Biochemist: The target is a DUF7848 domain-containing protein, or possibly one domain of it: MSQLDEVNQPPVPVPGCEACTGLALRRERARALFDGSAETDVNVLLRQHHRRVHGAARPRRIFRYVPYSIVQDMSAEPEYEAHCVSGTERDCGAGSGPCADPAAVEEWQRRHTQETRHTRYRRSFADYAVLEARAAVSRP

The starting design is a 68-residue minibinder: NRLRLRITFVVDRDPDGRLRLRVIFTDEDGNEEVEELRTRRSLRRFLREYPSPHTRRFLRRYERELPR

Predicted structure:
């Protein structure tokens, strides 16, 4: 079985493992809410856990020196988020949660600043992409 | 054969107020690779290699804050 086949299959929780059980419950909730992005995030965490704890093989690095192009996955919704990093000894830690609309994140930041006077934020945006094999000569 | 990635763009500022723009690639196995885009040239190169309207829209406002 190839590494790609293993990567494309949803990971199966290991019986008796509390971490696997917790992640599987999060996955089921994401499915019930029709939240494909959350489901994918949980599968990532579960695969990481399997490699770290249950000995699953780690695939090779796929971004550097690889003859692939990266193409946006238009079937997945992007996620926007902000976290407050204000504070002197530790970050505030408040976050907007994932939003489909950057305007909602900006509104959360405005409200958080109004309420707390905190002004330092980390903004993030998650997108989904597919690697498509290509010949090195065809790279523009 | 196709591999699916999550690409996360993280924007914050260092203590000097300078913009820090990181790109985190996460495959379905949870392997992470991090790249920092330190210049406008590197950001434009990245956007050329990864043509995504949502990504361009998100990053466009930060382009002017990066050095050439």
């Amino acid at each position: 079985m190839s590494q790609l086949d293993e990567v494309n299959q949803p990971p199966v929780p290991v019986p008796g493992c509390e971490a696997c059980t917790g992640l599987a419950l999060r996955r089921e909730r994401a499915r019930a809410l029709f939240d494909g992005s959350a489901e994918t995030d949980v599968n990532v965490l579960l695969r990481q856990h399997h490699r770290r704890v249950h000995g699953a093989a780690r695939p090779r690095r796929i971004f550097r020196y690889v003859p692939y192009s990266i193409v946006q996955d238009m079937s997945a919704e992007p996620e926007y988020e902000a976290h407050c990093v204000s504070g002197t000894e530790r970050d505030c830690g408040a976050g907007s949660g994932p939003c489909a609309d950057p305007a909602a994140v900006e509104e959360w930041q405005r409200r958080h600043t109004q309420e707390t006077r905190h002004t330092r934020y980390r903004r993030s945006f998650a997108d989904y992409a597919v690697l498509e094999a290509r010949a090195a000569v065809s790279r523009p | 054969n196709r591999l699916r990635l999550r690409i996360t763009f993280v924007v914050d500022r260092d203590p000097d107020g300078r913009l820090r723009l990181r790109v985190i690639f996460t495959d379905e196995d949870g392997n992470e690779e991090v790249e920092e885009l330190r210049t406008r040239r590197s950001l434009r190169r990245f956007l050329r290699e990864y043509p995504s309207p949502h990504t361009r829209r998100f990053l466009r406002r930060y382009e002017r804050e990066l050095p050439r």

How does it sit?

Structural biologist: Its first strand pairs, backbone to backbone, with the target strand from Arg123 to Leu131. Binder Tyr50 lies against target Ile70, Gln72 and Ala129, while His54 and Phe58, on the binder's second helix, meet target Phe125. All structures and binding effects here are computed, not measured.

Biochemist: That design is our template. Its Arg4, on the first strand, forms a salt bridge with target Asp73; Phe46, on the first helix, makes no steady contact. After R4K and F46M, does it bind more or less avidly?

Structural biologist: More avidly, the predictions suggest, so both edits enter the template. Lys4 only grazes target Ala129 and Val130, and Met46 makes no steady contact. The bridge seems dispensable, but the contacts don't explain the gain.

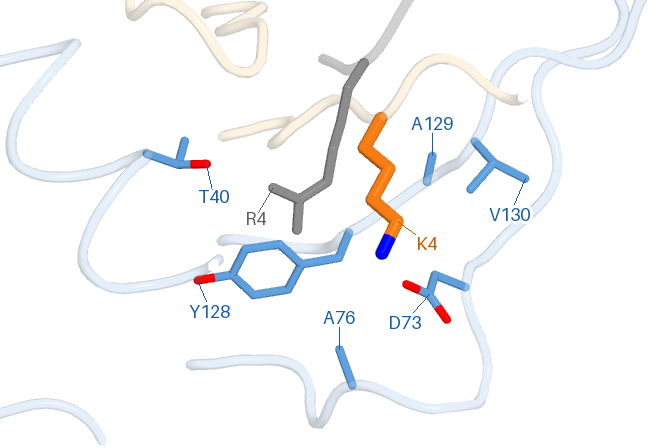
R4K near target Asp73, Ala129 and Val130, with the old side chain gray, the new one orange and target residues blue. These views use one predicted model apiece and draw its polar contacts as dashes; the discussion ignores those that don't recur across predictions.

Biochemist: In the binder's loops, Ser52 hydrogen-bonds to target Asp127 and Pro67 has no steady partner. With S52N and P67R, which way would binding move?

Structural biologist: Downward, by prediction, although Asn52 bonds to both target Gln72 and Asp127. Arg67 finds no partner. Extra hydrogen bonds need not repay the cost of shedding water, though either edit could be responsible.

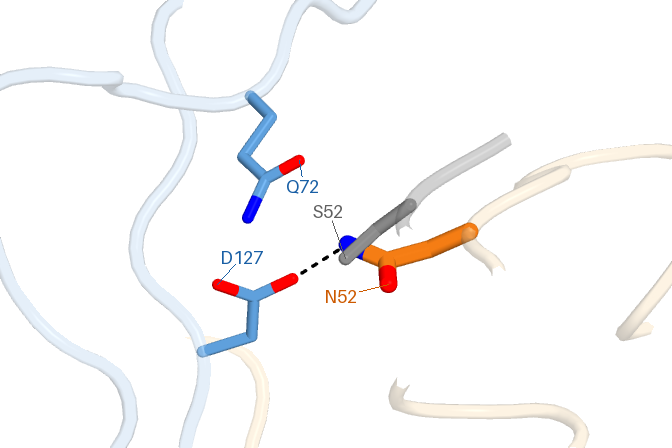
S52N with target Gln72 and Asp127.

Biochemist: Binder Arg2 contacts target Val130 and Glu132, Leu5 rests on target Leu131, and Glu35 pairs with target Arg61. Would R2K, L5F and E35D destabilise the complex?

Structural biologist: Yes, it is predicted to be less stable. Phe5 reaches more hydrophobic surface, including target Ile62 and Ile70, but Lys2 leaves target Val130, and Asp35 switches to target Arg60. Binder Arg6 also loses its hydrogen bond to target Tyr128. The bulkier ring may disturb the strand's fit.

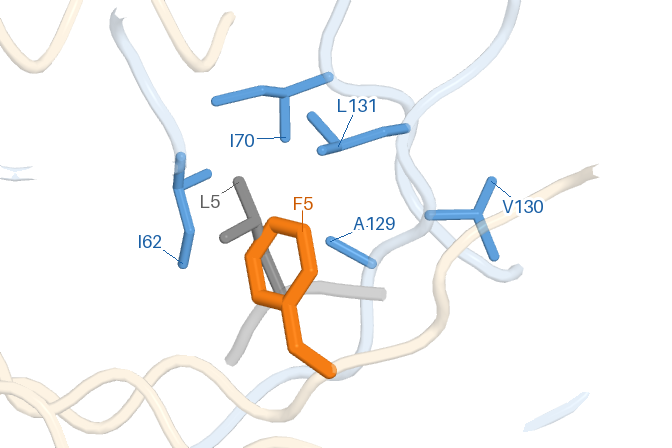
L5F among target Ile62, Ile70, Ala129, Val130 and Leu131.

Biochemist: Val10, in the binder's first strand, leans on target Arg122. Would V10I loosen the hold?

Structural biologist: No, the modelled hold is about the same, and the template stays. Ile10 meets the same arginine. Both branched side chains suit a strand, and the extra carbon apparently adds little.

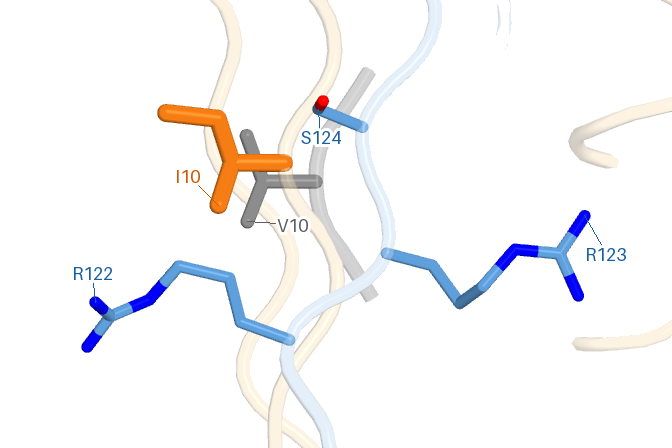
V10I beside target Arg122, Arg123 and Ser124.

Biochemist: Binder Arg22, on the second strand, sits near the like-charged target Arg122; Glu32, on the third, has no steady contact. True or false: R22W with E32A would outperform the template.

Structural biologist: False, they roughly tie in the predictions, so neither edit is kept. Neither new residue engages the target steadily. The charge clash disappears, so perhaps it costs little.

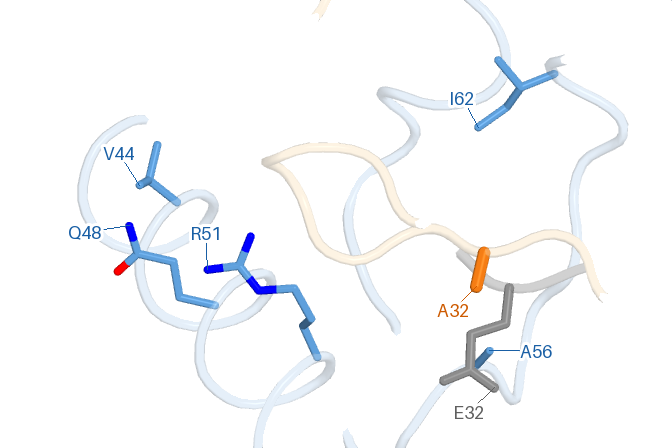
E32A with target Val44, Gln48, Arg51 and Ile62.

Biochemist: Binder Arg6 bridges to target Glu79, lies against Ala126 and Tyr128, and hydrogen-bonds to that tyrosine. Binder Glu35 pairs with target Arg61, and Thr26 has no steady partner. After R6K, T26I and E35P, is binding more or less avid?

Structural biologist: Less avid, as modelled. Lys6 retains only the packing against target Tyr128, while Ile26 and Pro35 make no steady contact. Two salt bridges vanish. Lysine probably cannot replace arginine's spread of hydrogen-bond donors, but proline may also disrupt the third strand.

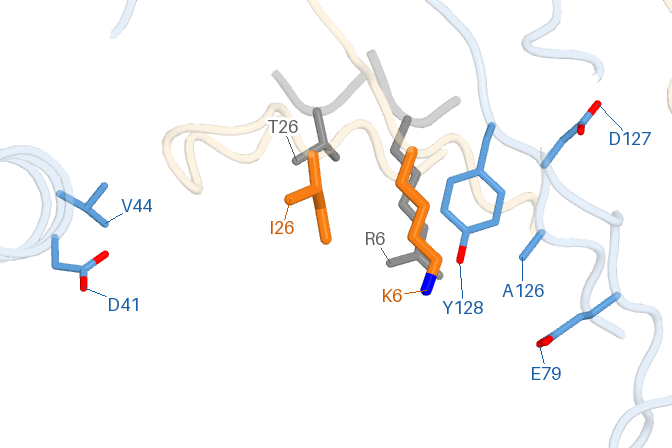
R6K and T26I with target Asp41, Val44, Glu79, Ala126 and Tyr128.

Biochemist: Binder Glu33 hydrogen-bonds to the backbone of target Ile62, Glu49 brushes target Phe63 and Ile70, and Ser52 bonds to target Asp127. Where would E33K, E49D and S52N take binding?

Structural biologist: Sharply downward, in the predictions. Lys33 loses the backbone bond and rests on target Phe63. Asp49 skims target Ile70, and Asn52 again reaches target Gln72 and Asp127. Placing a positive charge near target Arg60 and Arg61 plausibly hurts, though that edit isn't isolated.

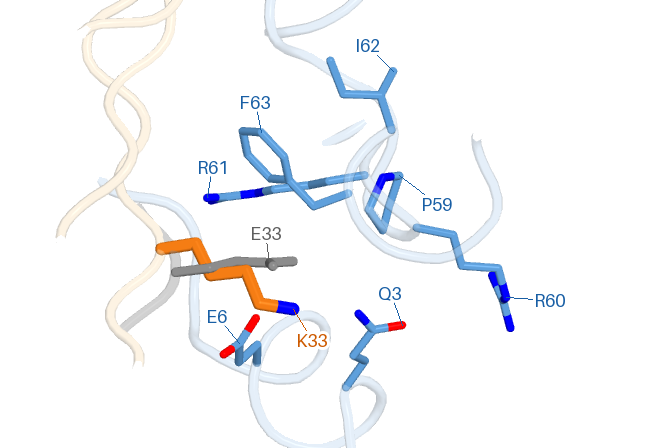
E33K near target Arg60, Arg61, Ile62 and Phe63.

Biochemist: Asp27, on the binder's second strand, just grazes target Val7. Would D27E destabilise the complex?

Structural biologist: No, computed stability hardly changes, and the template stands. The longer Glu27 hydrogen-bonds to target Tyr65, but packing lost by binder Leu5 and Glu33 may offset that.

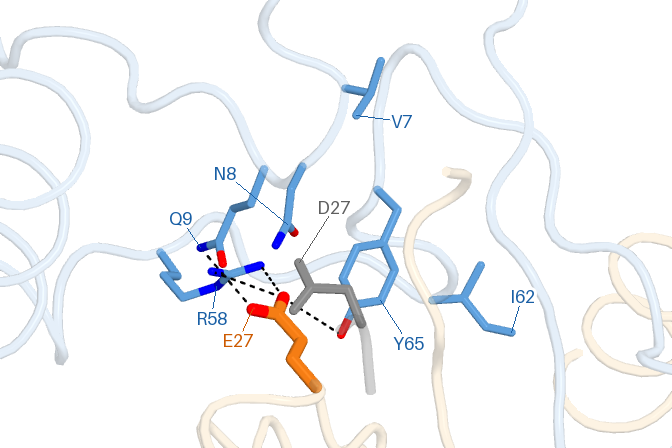
D27E with target Val7, Ile62 and Tyr65.

Biochemist: Binder Leu3 nestles against target Leu4, Tyr68 and Leu131. Binder Arg13 has a backbone hydrogen bond with target Arg120, and Ser52 bonds to target Asp127. Would L3M, R13D and S52A loosen the hold?

Structural biologist: No, they are predicted to tighten it, and all three join the template. Met3 keeps its strand pairing and packing with target Leu131, Asp13 forms a salt bridge with target Arg120, and Ala52 only brushes target Gln72 and Asp127. An acid should suit this arginine-rich end of the target strand, although the credit cannot be divided.

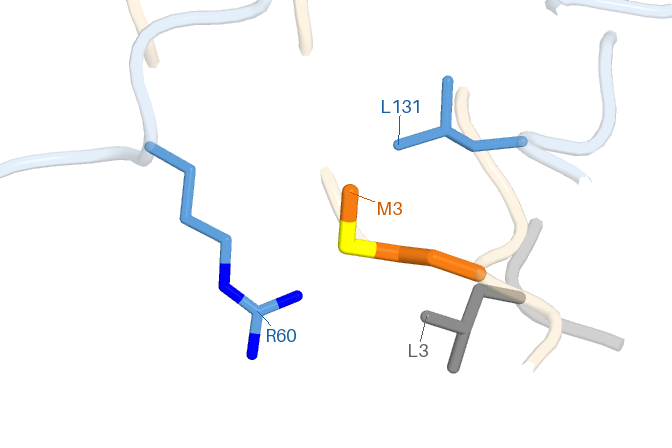
L3M with target Arg60 and Leu131, the old binder overlaid on the new pose.

Biochemist: Binder Phe9 both pairs with and packs against target Phe125; Pro51, in a loop, has no steady contact. True or false: F9S with P51A would beat the template.

Structural biologist: False, it is expected to underperform. Ser9 keeps the backbone bond but loses the aromatic packing, and Ala51 hardly reaches target Ile70. The binder shifts, and its Tyr50 loses target Gln72 and Asp127. Losing the ring or relaxing the loop could each unseat it.

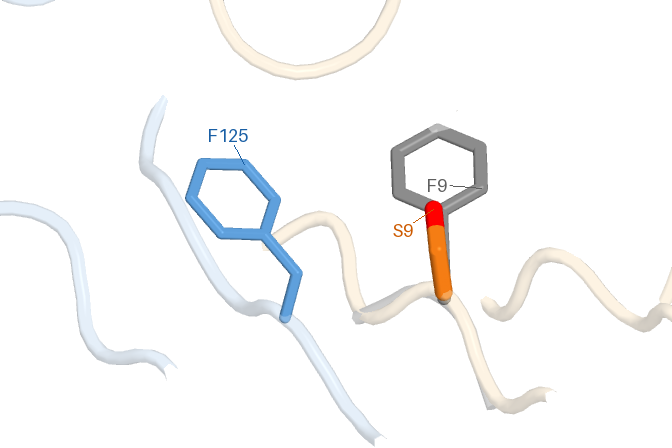
F9S beside target Phe125.

Biochemist: On the first strand, binder Thr8 touches target Ala126, and Asp13 bridges to target Arg120. After T8W and D13T, does it bind more or less avidly?

Structural biologist: Less avidly, according to the predictions. Trp8 adds contacts with target Gly36 and Ser124, but the pose moves, and Thr13 gives up the salt bridge. Crowding, the lost charge or both may be responsible.

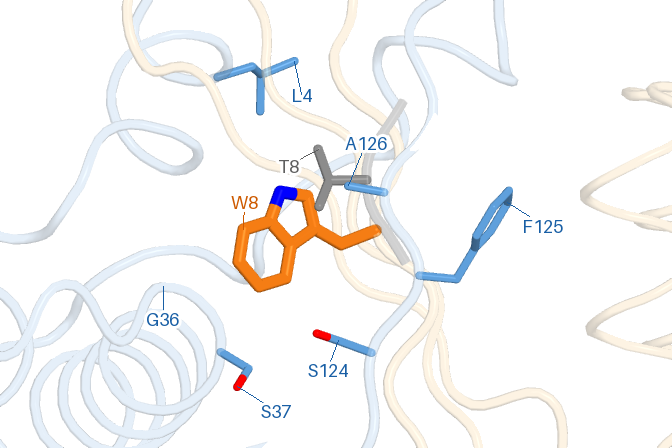
T8W among target Gly36, Ser37, Ser124 and Ala126.

Biochemist: Asp16 sits in a binder loop with no steady target contact. If the template acquired D16H, which way would binding move?

Structural biologist: Probably nowhere; predicted binding stays flat, so it isn't kept. The pose shifts, but His16 also lacks a partner, presumably leaving its chemistry unimportant.

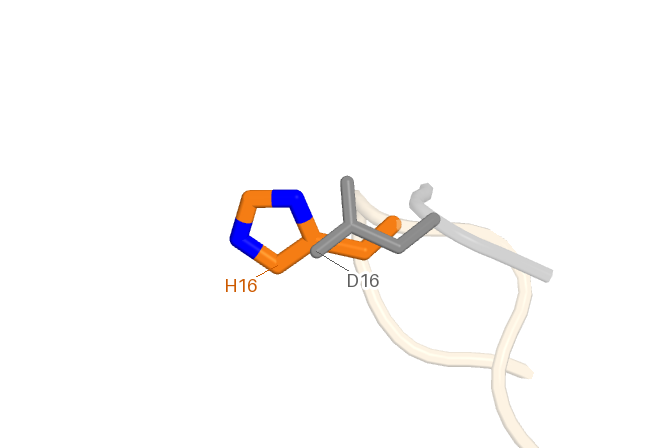
D16H, with the old binder overlaid on the new pose and no target residue near enough to draw.

Biochemist: Binder Tyr50 covers target Ile70, Gln72, Asp127 and Ala129, and hydrogen-bonds to that aspartate. Would Y50L destabilise the complex?

Structural biologist: Yes, severely, as modelled. Leu50 holds only target Ile70, and binder Ile7 loses its packing on target Ala129. This partly greasy, partly polar patch appears to need a broad ring with a hydrogen-bonding tip, and leucine offers neither.

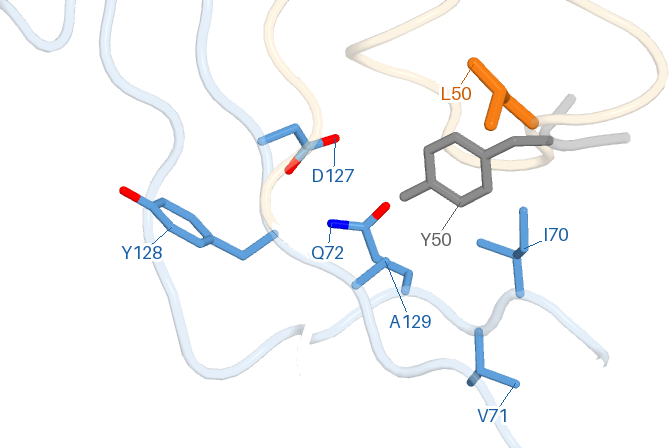
Y50L with target Ile70, Gln72, Asp127 and Ala129.

Biochemist: His54, on the binder's second helix, rests against target Phe125. Would H54E loosen the hold?

Structural biologist: No, the predicted hold tightens, and the template takes this edit. Glu54 keeps target Phe125, adds packing on Pro78 and hydrogen-bonds to Gln72. Its carbon stem and polar tip seem to fit well enough to outweigh the like charge of nearby target Asp127.

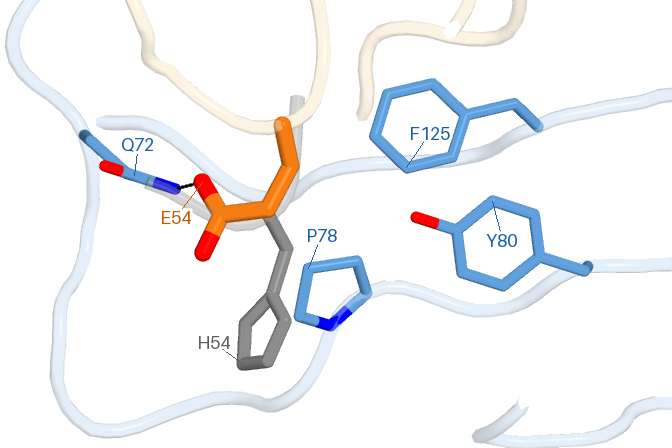
H54E among target Gln72, Pro78, Tyr80 and Phe125.

Biochemist: Binder Ile7 pairs through its backbone with target Asp127. Binder Asp12 bridges to target Arg122, which binder Arg22 also approaches. True or false: I7A, D12F and R22K would outperform the template.

Structural biologist: False, they fall far behind in the predictions. Ala7 keeps the backbone bond, and Lys22 has no steady contact. Phe12 touches target Arg122 without a salt bridge, and binder Asp13 loses its bridge to target Arg120. Lost charge pairing is a likely cause, though alanine may also weaken the strand.

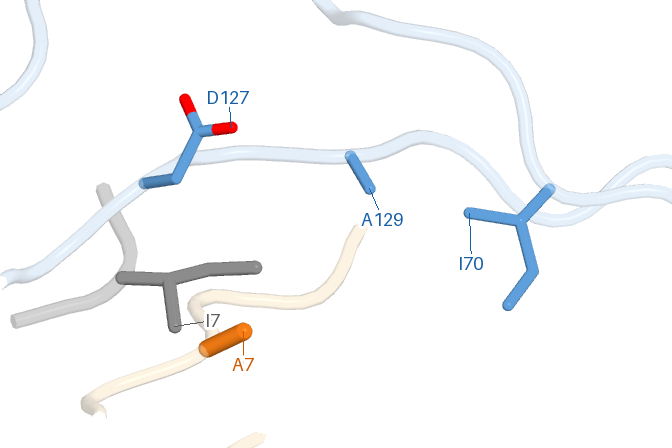
I7A near target Ile70, Asp127 and Ala129.

Biochemist: Binder Arg6 engages target Glu79, Ala126 and Tyr128, while Thr8 touches the same alanine. After R6Y and T8F, is binding more or less avid?

Structural biologist: Far less avid, by prediction. No reliable bound arrangement emerges, so new contacts can't be described. Tyrosine cannot form the salt bridge, and two rings on the same face of the strand may crowd the pairing.

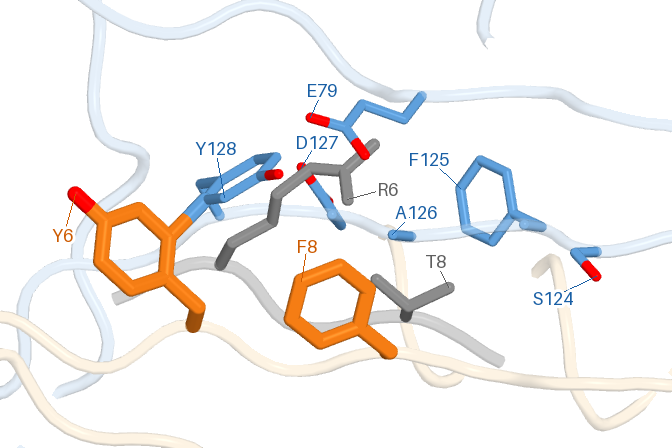
R6Y and T8F with target Glu79, Ser124, Ala126 and Tyr128.

Biochemist: Which design comes out best overall?

Structural biologist: The template carrying L3M, R4K, R13D, F46M, S52A and H54E. It has a confidently modelled interface and is predicted to bind far better than the starting design: NRMKLRITFVVDDDPDGRLRLRVIFTDEDGNEEVEELRTRRSLRRMLREYPAPETRRFLRRYERELPR

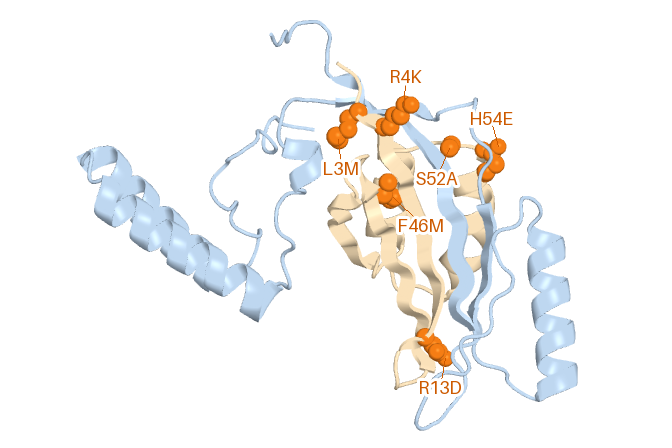
The final complex, with the target pale blue, the binder pale orange and side chains that differ from the start as orange spheres.

Biochemist: So what does this target want from a binder?

Structural biologist: The predictions favor a strand paired along target Arg123 to Leu131. Single edits give the clearest guidance: tyrosine at binder position 50, spanning target Ile70 and Asp127, and glutamate at 54, reaching target Gln72.

Combined edits suggest, less firmly, arginine at binder position 6 for target Glu79 and Tyr128, phenylalanine at 9 for target Phe125, and acids at 12, 13 and 33 for the target's arginine-rich patches. Binder Phe58 also stays against target Phe125, though it is never varied.

The predictions disfavor leucine at binder position 50, and variants with large rings at 5, 6 or 8, alanine at 7, lysine at 33 or asparagine at 52. Positions 10, 16 and 27 tolerate the edits tried, and added contacts alone do not reliably improve predicted binding.